Researcher: The target is an excisionase family DNA binding protein from Nonomuraea: MTIEKLGDKLFATVPEVSRILRADERTIRKAIGEGQIPATKVGAIHRVPVAWLRGQALLNAPDIEVEVISSAA

The starting antibody Fv is: VH: QVQLVQSGAEVKKPGASVKVSCKASGYNFNRYDISWVRQAPGQGIEWMGWINPLLRLANYAQKVQGRVTMTTDRSTSTAYMDLRSLRSDDTAVYYCARGPTGLFPVPPDEWSMDVWGQGTTVTVSS VL: DVVMTQSPLSLPVTLGQPASISCRSSQSLVDDDGDTYLNWFQQRPGQSPRRLIYKASNRSSGVPDRFSGSGSGTDFTLKISRVEAEDVGFYYCMQDYGIGLTFGGGTKVEIK

Here is the predicted structure of the unmutated complex.
């Protein structure tokens, strides 16, 4: 599964993150508990921000300094 | 050119540890996972796990869970596989190979272990 | 875990004749977009494996057109239309659909 398959979703579930990052759900939950992967909790279910997942690609784009502001003309 | 170059052969005694390195060049190290596999003499290929260099998130095969740690050094584009509590049945050639990731689009012909290291022979004998 | 079953284990073949290797998976390797996560590797004696086929039927760069892959779902085939001396070695299928990778047990191709 690739991150593009999340479409316009604001949050991803642990199973979805597991398929995207190719790590088992136990590993993903451990990373959430350790703060490596951000999540909010709604009841017993973790919600991982899709914006954070997409933002990981921007950390490896050396020419990008300010993305939110620089899109204006 | 894309290359994975591994560290040299190791001879170990049972109970010791071994750490194999895999240095990547010619591509963006953070955009691909690194898989580790092994092949015992005269046997097939066994997957050991992979690591995402960007998040340093590793997934291990159940058979080696608890005895293996996979790490990366992004500044040197190097992946490491540390196998502890060695047994004689850990004798094998160990390979690294780059693999697909779900975080970045990759060209179709770069999926699924398109580039392999040369292999590292680890011999465990008493 | 996805189990990959490969046959035959040994395949003696006459030079210039076709060879066919079968691989079966314990579950479908096709995703929602129709991509098939099945790969074939060649390992010549004393060498690292090299990828021959990706996504079931696509030849890797530099792989001769006598190699072809086919199949869908759970049943896959690698064919060598005319075996040459350089084709001696082991052949492995591999799935990368799941979280973990799984290889078939291998097929030894040798000239009789």
């Amino acid at each position: 599964m690739t991150i593009e398959k999340l479409g316009d979703k604001l949050f991803a579930t642990v199973p979805e993150v597991s398929r995207i990052l190719r790590a088992d759900e136990r590993t993903i939950r451990k990373a959430i508990g350790e703060g490596q992967i951000p999540a909010t909790k709604v009841g017993a279910i973790h919600r991982v921000p899709v914006a954070w997942l997409r933002g990981q690609a921007l950390l490896n784009a050396p020419d990008i300094e300010v993305e939110v502001i620089s899109s204006a003309a | 050119q894309v290359q994975l170059v591994q560290s040299g052969a190791e001879v170990k005694k049972p109970g010791a540890s071994v750490k194999v390195s895999c240095k990547a060049s010619g591509y963006n190290f953070n955009r691909y996972d690194i898989s580790w596999v092994r092949q015992a003499p005269g046997q097939g290929i066994e997957w050991m796990g992979w690591i995402n260099p960007l998040l340093r998130l590793a997934n291990y095969a159940q058979k080696v869970q608890g005895r293996v740690t996979m790490t990366t050094d992004r500044s040197t584009s190097t992946a490491y596989m540390d196998l502890r509590s060695l047994r004689s049945d850990d004798t094998a050639v160990y390979y690294c190979a780059r693999g697909p990731t779900g975080l970045f689009p990759v060209p179709p012909d770069e999926w699924s272990m398109d580039v392999w290291g040369q292999g590292t022979t680890v011999t465990v004998s008493s | 875990d996805v189990v990959m079953t490969q046959s035959p284990l040994s395949l003696p073949v006459t030079l210039g004749q076709p060879a066919s290797i079968s691989c079966r998976s314990s579950q479908s390797l096709v995703d929602d977009d129709g991509d098939t996560y099945l790969n074939w590797f060649q390992q010549r004696p004393g060498q690292s494996p090299r990828r021959l086929i990706y996504k079931a039927s696509n030849r890797s760069s530099g792989v001769p057109d006598r190699f072809s892959g086919s199949g869908s779902g759970t049943d896959f085939t690698l064919k060598i239309s005319r075996v040459e001396a350089e084709d001696v070695g082991f052949y492995y299928c591999m799935q990368d659909y799941g979280i973990g990778l799984t290889f078939g047990g291998g097929t030894k191709v040798e000239i009789k």

Where do they meet?

Modeller: Numbering runs sequentially along each chain. VH loops cover the target's Ile20, Leu21, Trp52, Gln56 and Ala57. Both chains meet its Arg22–Asp24 loop, and VL also reaches its Lys5. Every structure and effect here comes from computational prediction, with nothing measured.

Researcher: After VH G102E and VL D33Q, how well does it bind?

Modeller: Less well, by prediction. VH Gly102 makes backbone hydrogen bonds with target Ile3 and Ile20, and VL Asp33 forms a salt bridge with target Lys5. Glutamate may crowd that close approach, while glutamine lacks the bridge's charge. The mutant has no reliable placement, so either could be responsible.

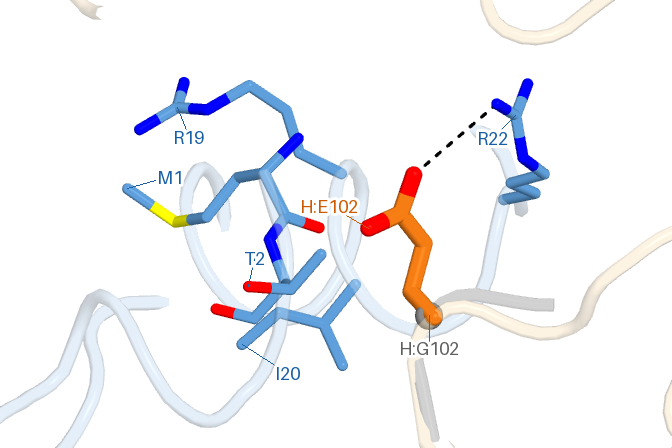
VH G102E near target Arg19, Ile20 and Arg22, with old side chain gray, new orange and target blue. Dashes in these pictures mark polar contacts in a single prediction; a bond that most other predictions lack is treated as absent in the text.

Researcher: Do VH A58L, P100E and G102W make it a weaker binder?

Modeller: Yes, it is predicted to be weaker. VH Ala58 and Pro100 only graze target Thr27 and Arg22, respectively. Tryptophan could obstruct the backbone pairing at VH 102, and losing proline could loosen that loop, but the new contacts are too uncertain to tell.

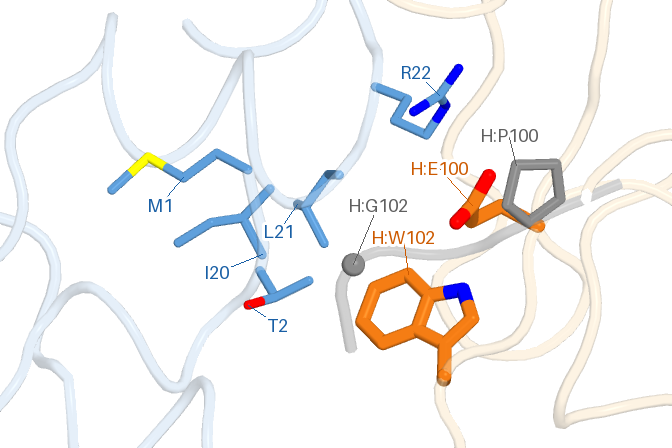
VH G102W and P100E, overlaid on the earlier pose, near target Ile20, Leu21 and Arg22.

Researcher: Will VH L57M and G102Y let it engage more strongly?

Modeller: No, less strongly in the model, with no dependable binding geometry. VH Leu57 rests against target Leu21, and methionine keeps that hydrophobic character. I suspect the tyrosine ring replacing glycine more, though the edits aren't separated.

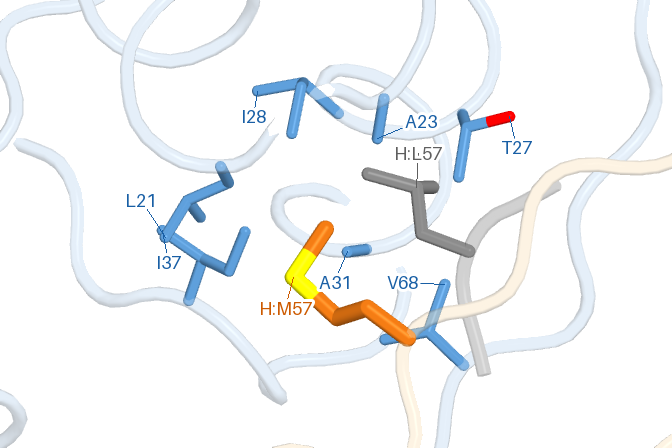
VH L57M near target Leu21, Ala23 and Thr27.

Researcher: Do VL D96H and L101S sacrifice binding strength?

Modeller: No, predicted strength is about the same. The backbone hydrogen bond from VL 96 to target Arg22 fades to a glancing contact, while VL 101 only brushes that arginine as either leucine or serine. The bond seems dispensable here. The start remains the best design so far.

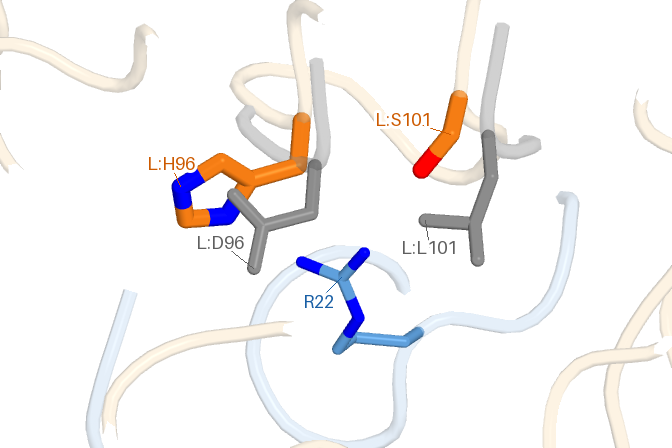
VL D96H and L101S beside target Arg22.

Researcher: Quick sanity check on VH G102I with VL D33T and G98K: gain, loss, or wash?

Modeller: A predicted loss, with the placement unresolved. Branched isoleucine may hinder the backbone pairing, and threonine gives up the charge facing target Lys5. VL Gly98 skims target Arg22, so lysine there could bring like charges together.

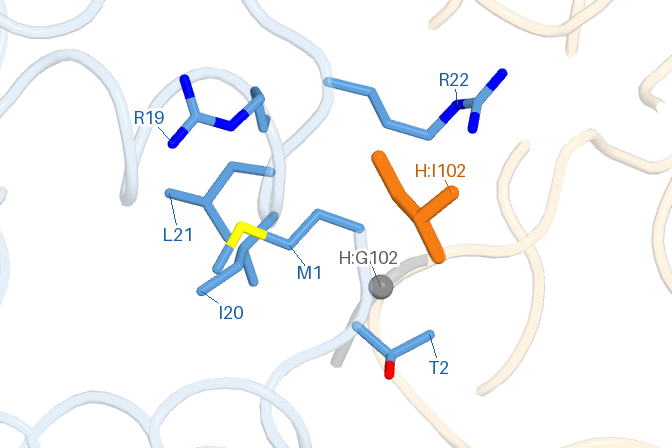
VH G102I, overlaid on the earlier pose, near target Ile20, Leu21 and Arg22.

Researcher: How well does it bind after VH L55P, VH L57N and VL D96S?

Modeller: Probably less well, and the model can't place it convincingly. VH Leu55 lies against target Leu21, Trp52 and Gln56, with a backbone hydrogen bond to Gln36. Proline may distort that backbone, and asparagine at VH 57 puts a polar group by hydrophobic Leu21. VL 96 has already tolerated one change, so the VH edits seem likelier causes.

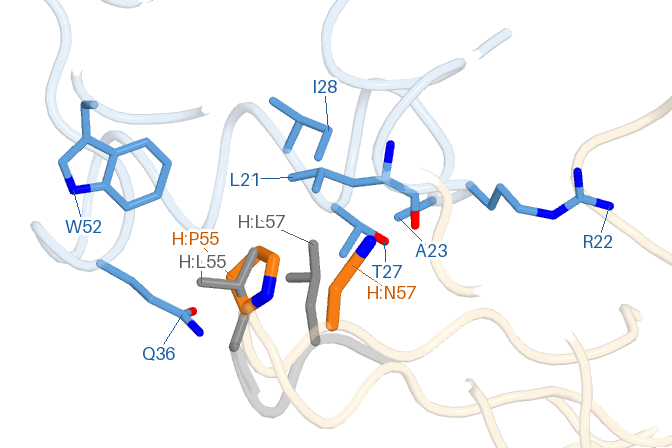
VH L55P and L57N, overlaid on the earlier pose, near target Leu21, Gln36 and Trp52.

Researcher: Do VH L103M and P105N weaken binding?

Modeller: No, they are predicted to strengthen it. VH Leu103 contacts target Leu21, whereas methionine also reaches Ile3, Ile20, Leu53 and Ala57. Its flexible, unbranched chain seems to fit this hydrophobic pocket. VH Pro105 hardly meets target Glu4, but asparagine lies against it and hydrogen bonds to it. VH Phe104 also picks up target Ala61. Either edit may help, and both carry forward in the best design so far.

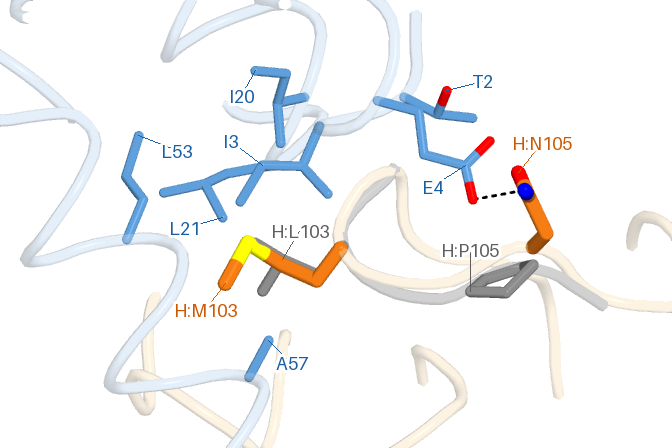
VH L103M and P105N among target Ile3, Glu4, Ile20, Leu21, Leu53 and Ala57.

Researcher: Will VH F104K and W111D make it engage more strongly?

Modeller: No, a weaker interaction is expected. VH Phe104 covers target Ala57 and Ala61, while lysine turns to Thr2. VH 111 loses its faint contact with target Arg22. VH Gly102 also loses both backbone bonds, and VH Met103 leaves target Leu53. CDR-H2 gains some packing, apparently too little to offset an unseated CDR-H3.

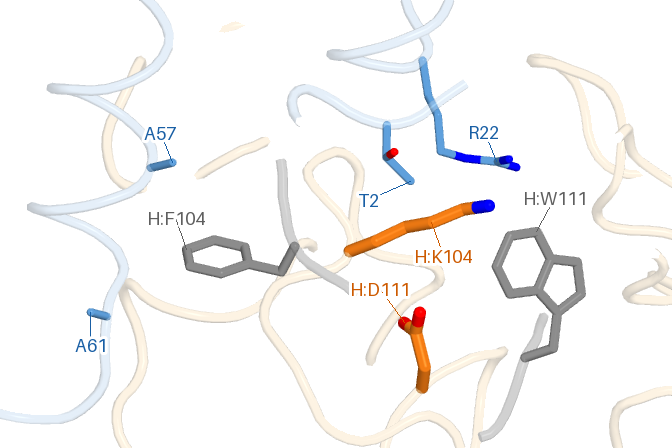
VH F104K and W111D with target Thr2, Arg22, Ala57 and Ala61.

Researcher: Do VH A58D and G102M cost binding strength?

Modeller: Yes, predicted strength falls sharply, and no trustworthy pose emerges. Aspartate adds charge at the fringe near target Thr27. Methionine is flexible, yet may still be too much side chain where glycine brings the backbones together.

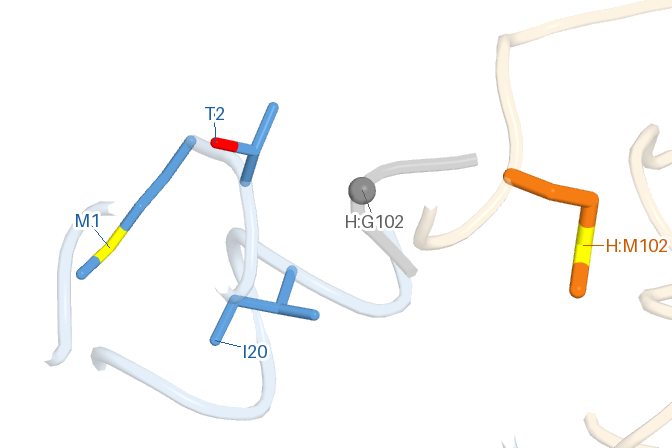
VH G102M, overlaid on the earlier pose, near target Met1, Thr2 and Ile20.

Researcher: Gain, loss, or wash for VH R56K with VL D96N?

Modeller: A large predicted loss, with an uncertain pose. In the best design so far, VH Arg56 only skirts target Gln36, and VL Asp96 only skirts target Arg22. Both edits are conservative, and these contacts don't explain the drop.

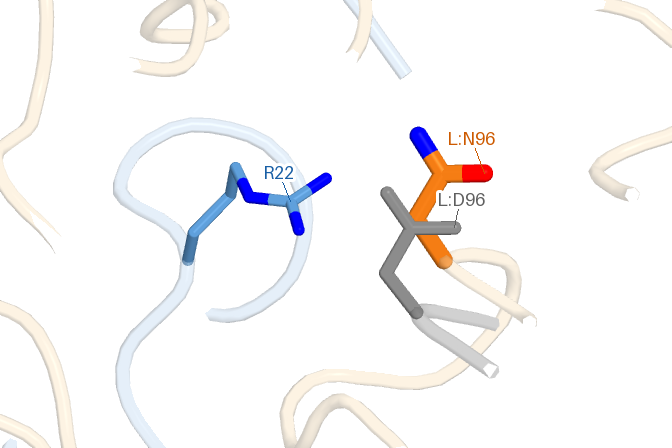
VL D96N beside target Arg22.

Researcher: After VH N28P, L54G and F104V, how well does it bind?

Modeller: Probably far less well, and its position is unclear. VH Leu54 sits on target Gln56 and Asn60, and VH Phe104 on Ala57 and Ala61. Shrinking both plausibly strips cover from that helix. VH Asn28 only brushes target Ala61 and Pro62, though proline could reshape its loop.

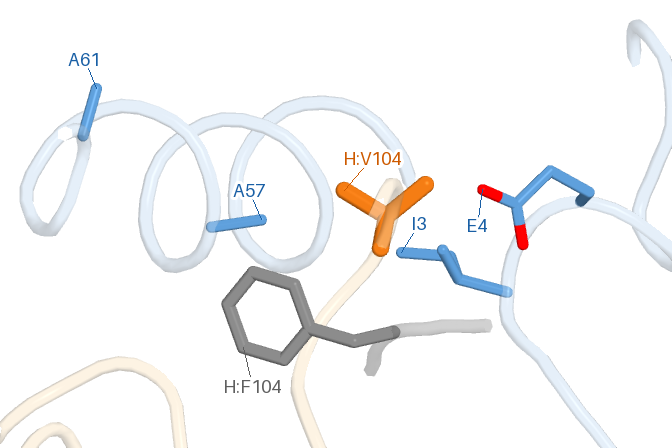
VH F104V near target Ile3, Glu4, Ala57 and Ala61.

Researcher: Do VH R31F, VH G102V and VL I99L make it weaker?

Modeller: Yes, much weaker in the prediction, which settles on no clear arrangement. VH Arg31 is marginal, near target Ala61 and Pro62. VL Ile99 lines target Arg22, Ala23 and Asp24, where leucine may fit differently. Valine again puts bulk at VH 102, the common thread with several earlier losses.

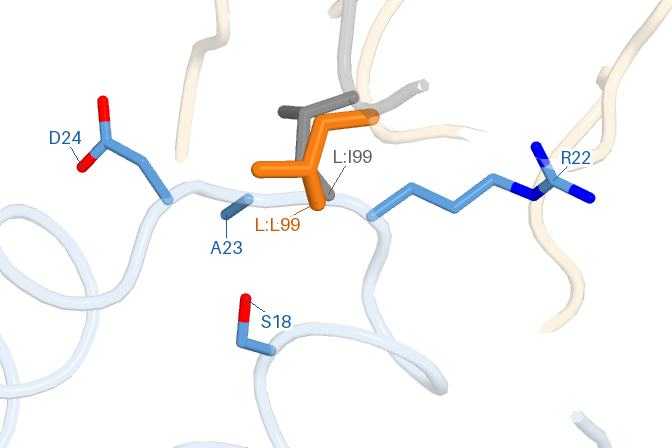
VL I99L near target Arg22, Ala23 and Asp24.

Researcher: Will VH D33V and L55V let it engage more strongly?

Modeller: Yes, more strongly by prediction. VH Asp33 scarcely reaches target Leu21 and Arg22, whereas valine nestles against Arg22, perhaps suiting its nonpolar stem. VH Val55 keeps target Leu21 and the backbone bond to Gln36, but gives up Trp52 and Gln56.

Nearby, VH Asn52 gains a hydrogen bond to the target's Leu21 backbone, the VH Pro100 backbone bonds to Arg22, and VH Leu57 meets Ala23. That suggests closer seating, though neither edit can take sole credit. Both join the best design so far.

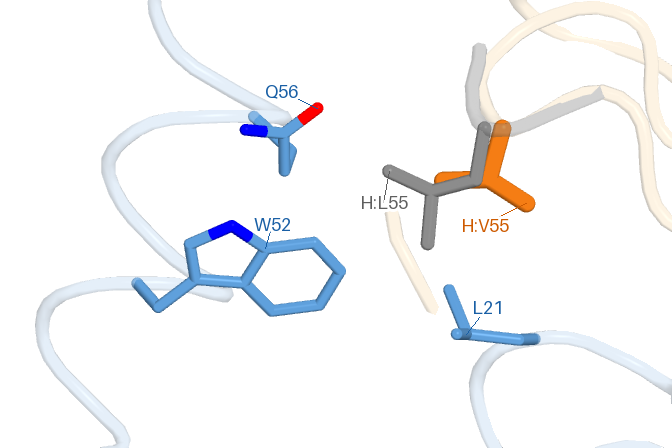
VH L55V near target Leu21, Trp52 and Gln56.

Researcher: Do VH L54K and M103Y sacrifice binding strength?

Modeller: Yes, a great deal is predicted to go, along with any credible pose. VH Met103 fills the pocket around target Ile3, Ile20, Leu21 and Leu53, which may not admit a rigid ring with a hydroxyl. Lysine at VH 54 also brings charge to the spot where leucine lies on target Gln56 and Asn60.

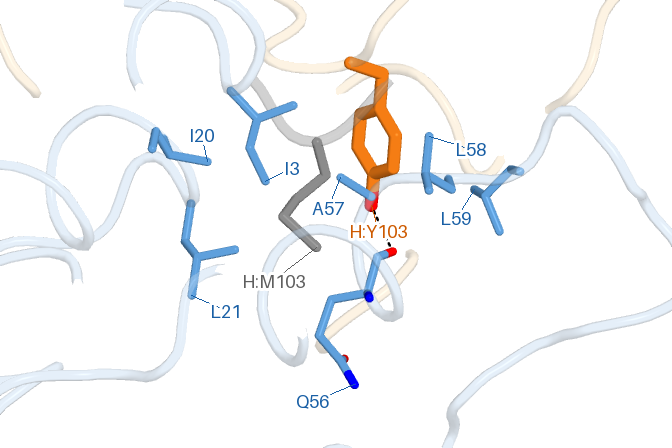
VH M103Y near target Ile3, Ile20, Leu21 and Ala57.

Researcher: Quick check on VH W50Q with VL D96E and G100P: gain, loss, or wash?

Modeller: A predicted gain, so all three are kept. VH Gln50 retains tryptophan's hydrogen bond to the target's Arg22 backbone but sheds the ring's packing. VL Asp96 offers Arg22 a backbone hydrogen bond, while the longer glutamate lies along it and forms a salt bridge. That is a plausible contributor, though untested alone. VL 100 has no lasting target contact before or after.

Elsewhere, VH Asn28 bonds to the target's Pro62 backbone, VH Asn30 and Leu54 reach Ala61, and VH Met103 loses a contact with Gln56.

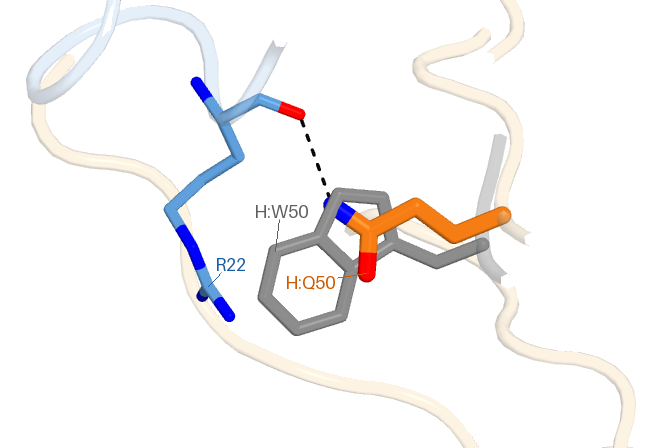
VH W50Q beside target Arg22.

Researcher: Which design is best overall, and what does this target want?

Modeller: The best carries VH D33V, W50Q, L55V, L103M and P105N, with VL D96E and G100P: VH: QVQLVQSGAEVKKPGASVKVSCKASGYNFNRYVISWVRQAPGQGIEWMGQINPLVRLANYAQKVQGRVTMTTDRSTSTAYMDLRSLRSDDTAVYYCARGPTGMFNVPPDEWSMDVWGQGTTVTVSS VL: DVVMTQSPLSLPVTLGQPASISCRSSQSLVDDDGDTYLNWFQQRPGQSPRRLIYKASNRSSGVPDRFSGSGSGTDFTLKISRVEAEDVGFYYCMQEYGIPLTFGGGTKVEIK

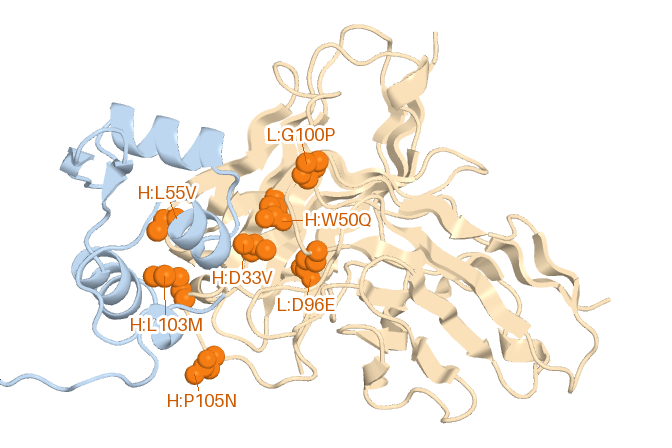
The final complex, target pale blue and binder pale orange, with changed side chains as orange spheres.

Modeller: It is predicted to bind far better than the start, with moderate confidence in the interface.

The predictions favor glycine at VH 102, pairing with the target's Ile3 and Ile20 backbones, beside a flexible hydrophobic residue at VH 103 for the pocket around Leu21. They favor VH Leu54 and Phe104 over the target's Gln56–Ala61 stretch, and nonpolar VH 55 and 57 by Leu21 and Ala23.

Around target Arg22, they favor glutamate at VL 96, a hydrogen bonding side chain at VH 50, and nonpolar packing from VH Val33 and VL Ile99. VH Asn105 suits target Glu4, and VL Asp33 complements Lys5.

They argue against replacing VH Gly102, since every such mutant fares worse, and against shrinking or charging VH 54 and 104. Tyrosine at VH 103 and proline at VH 55 also look risky. Because the edits always come in combination, each of these preferences is an inference.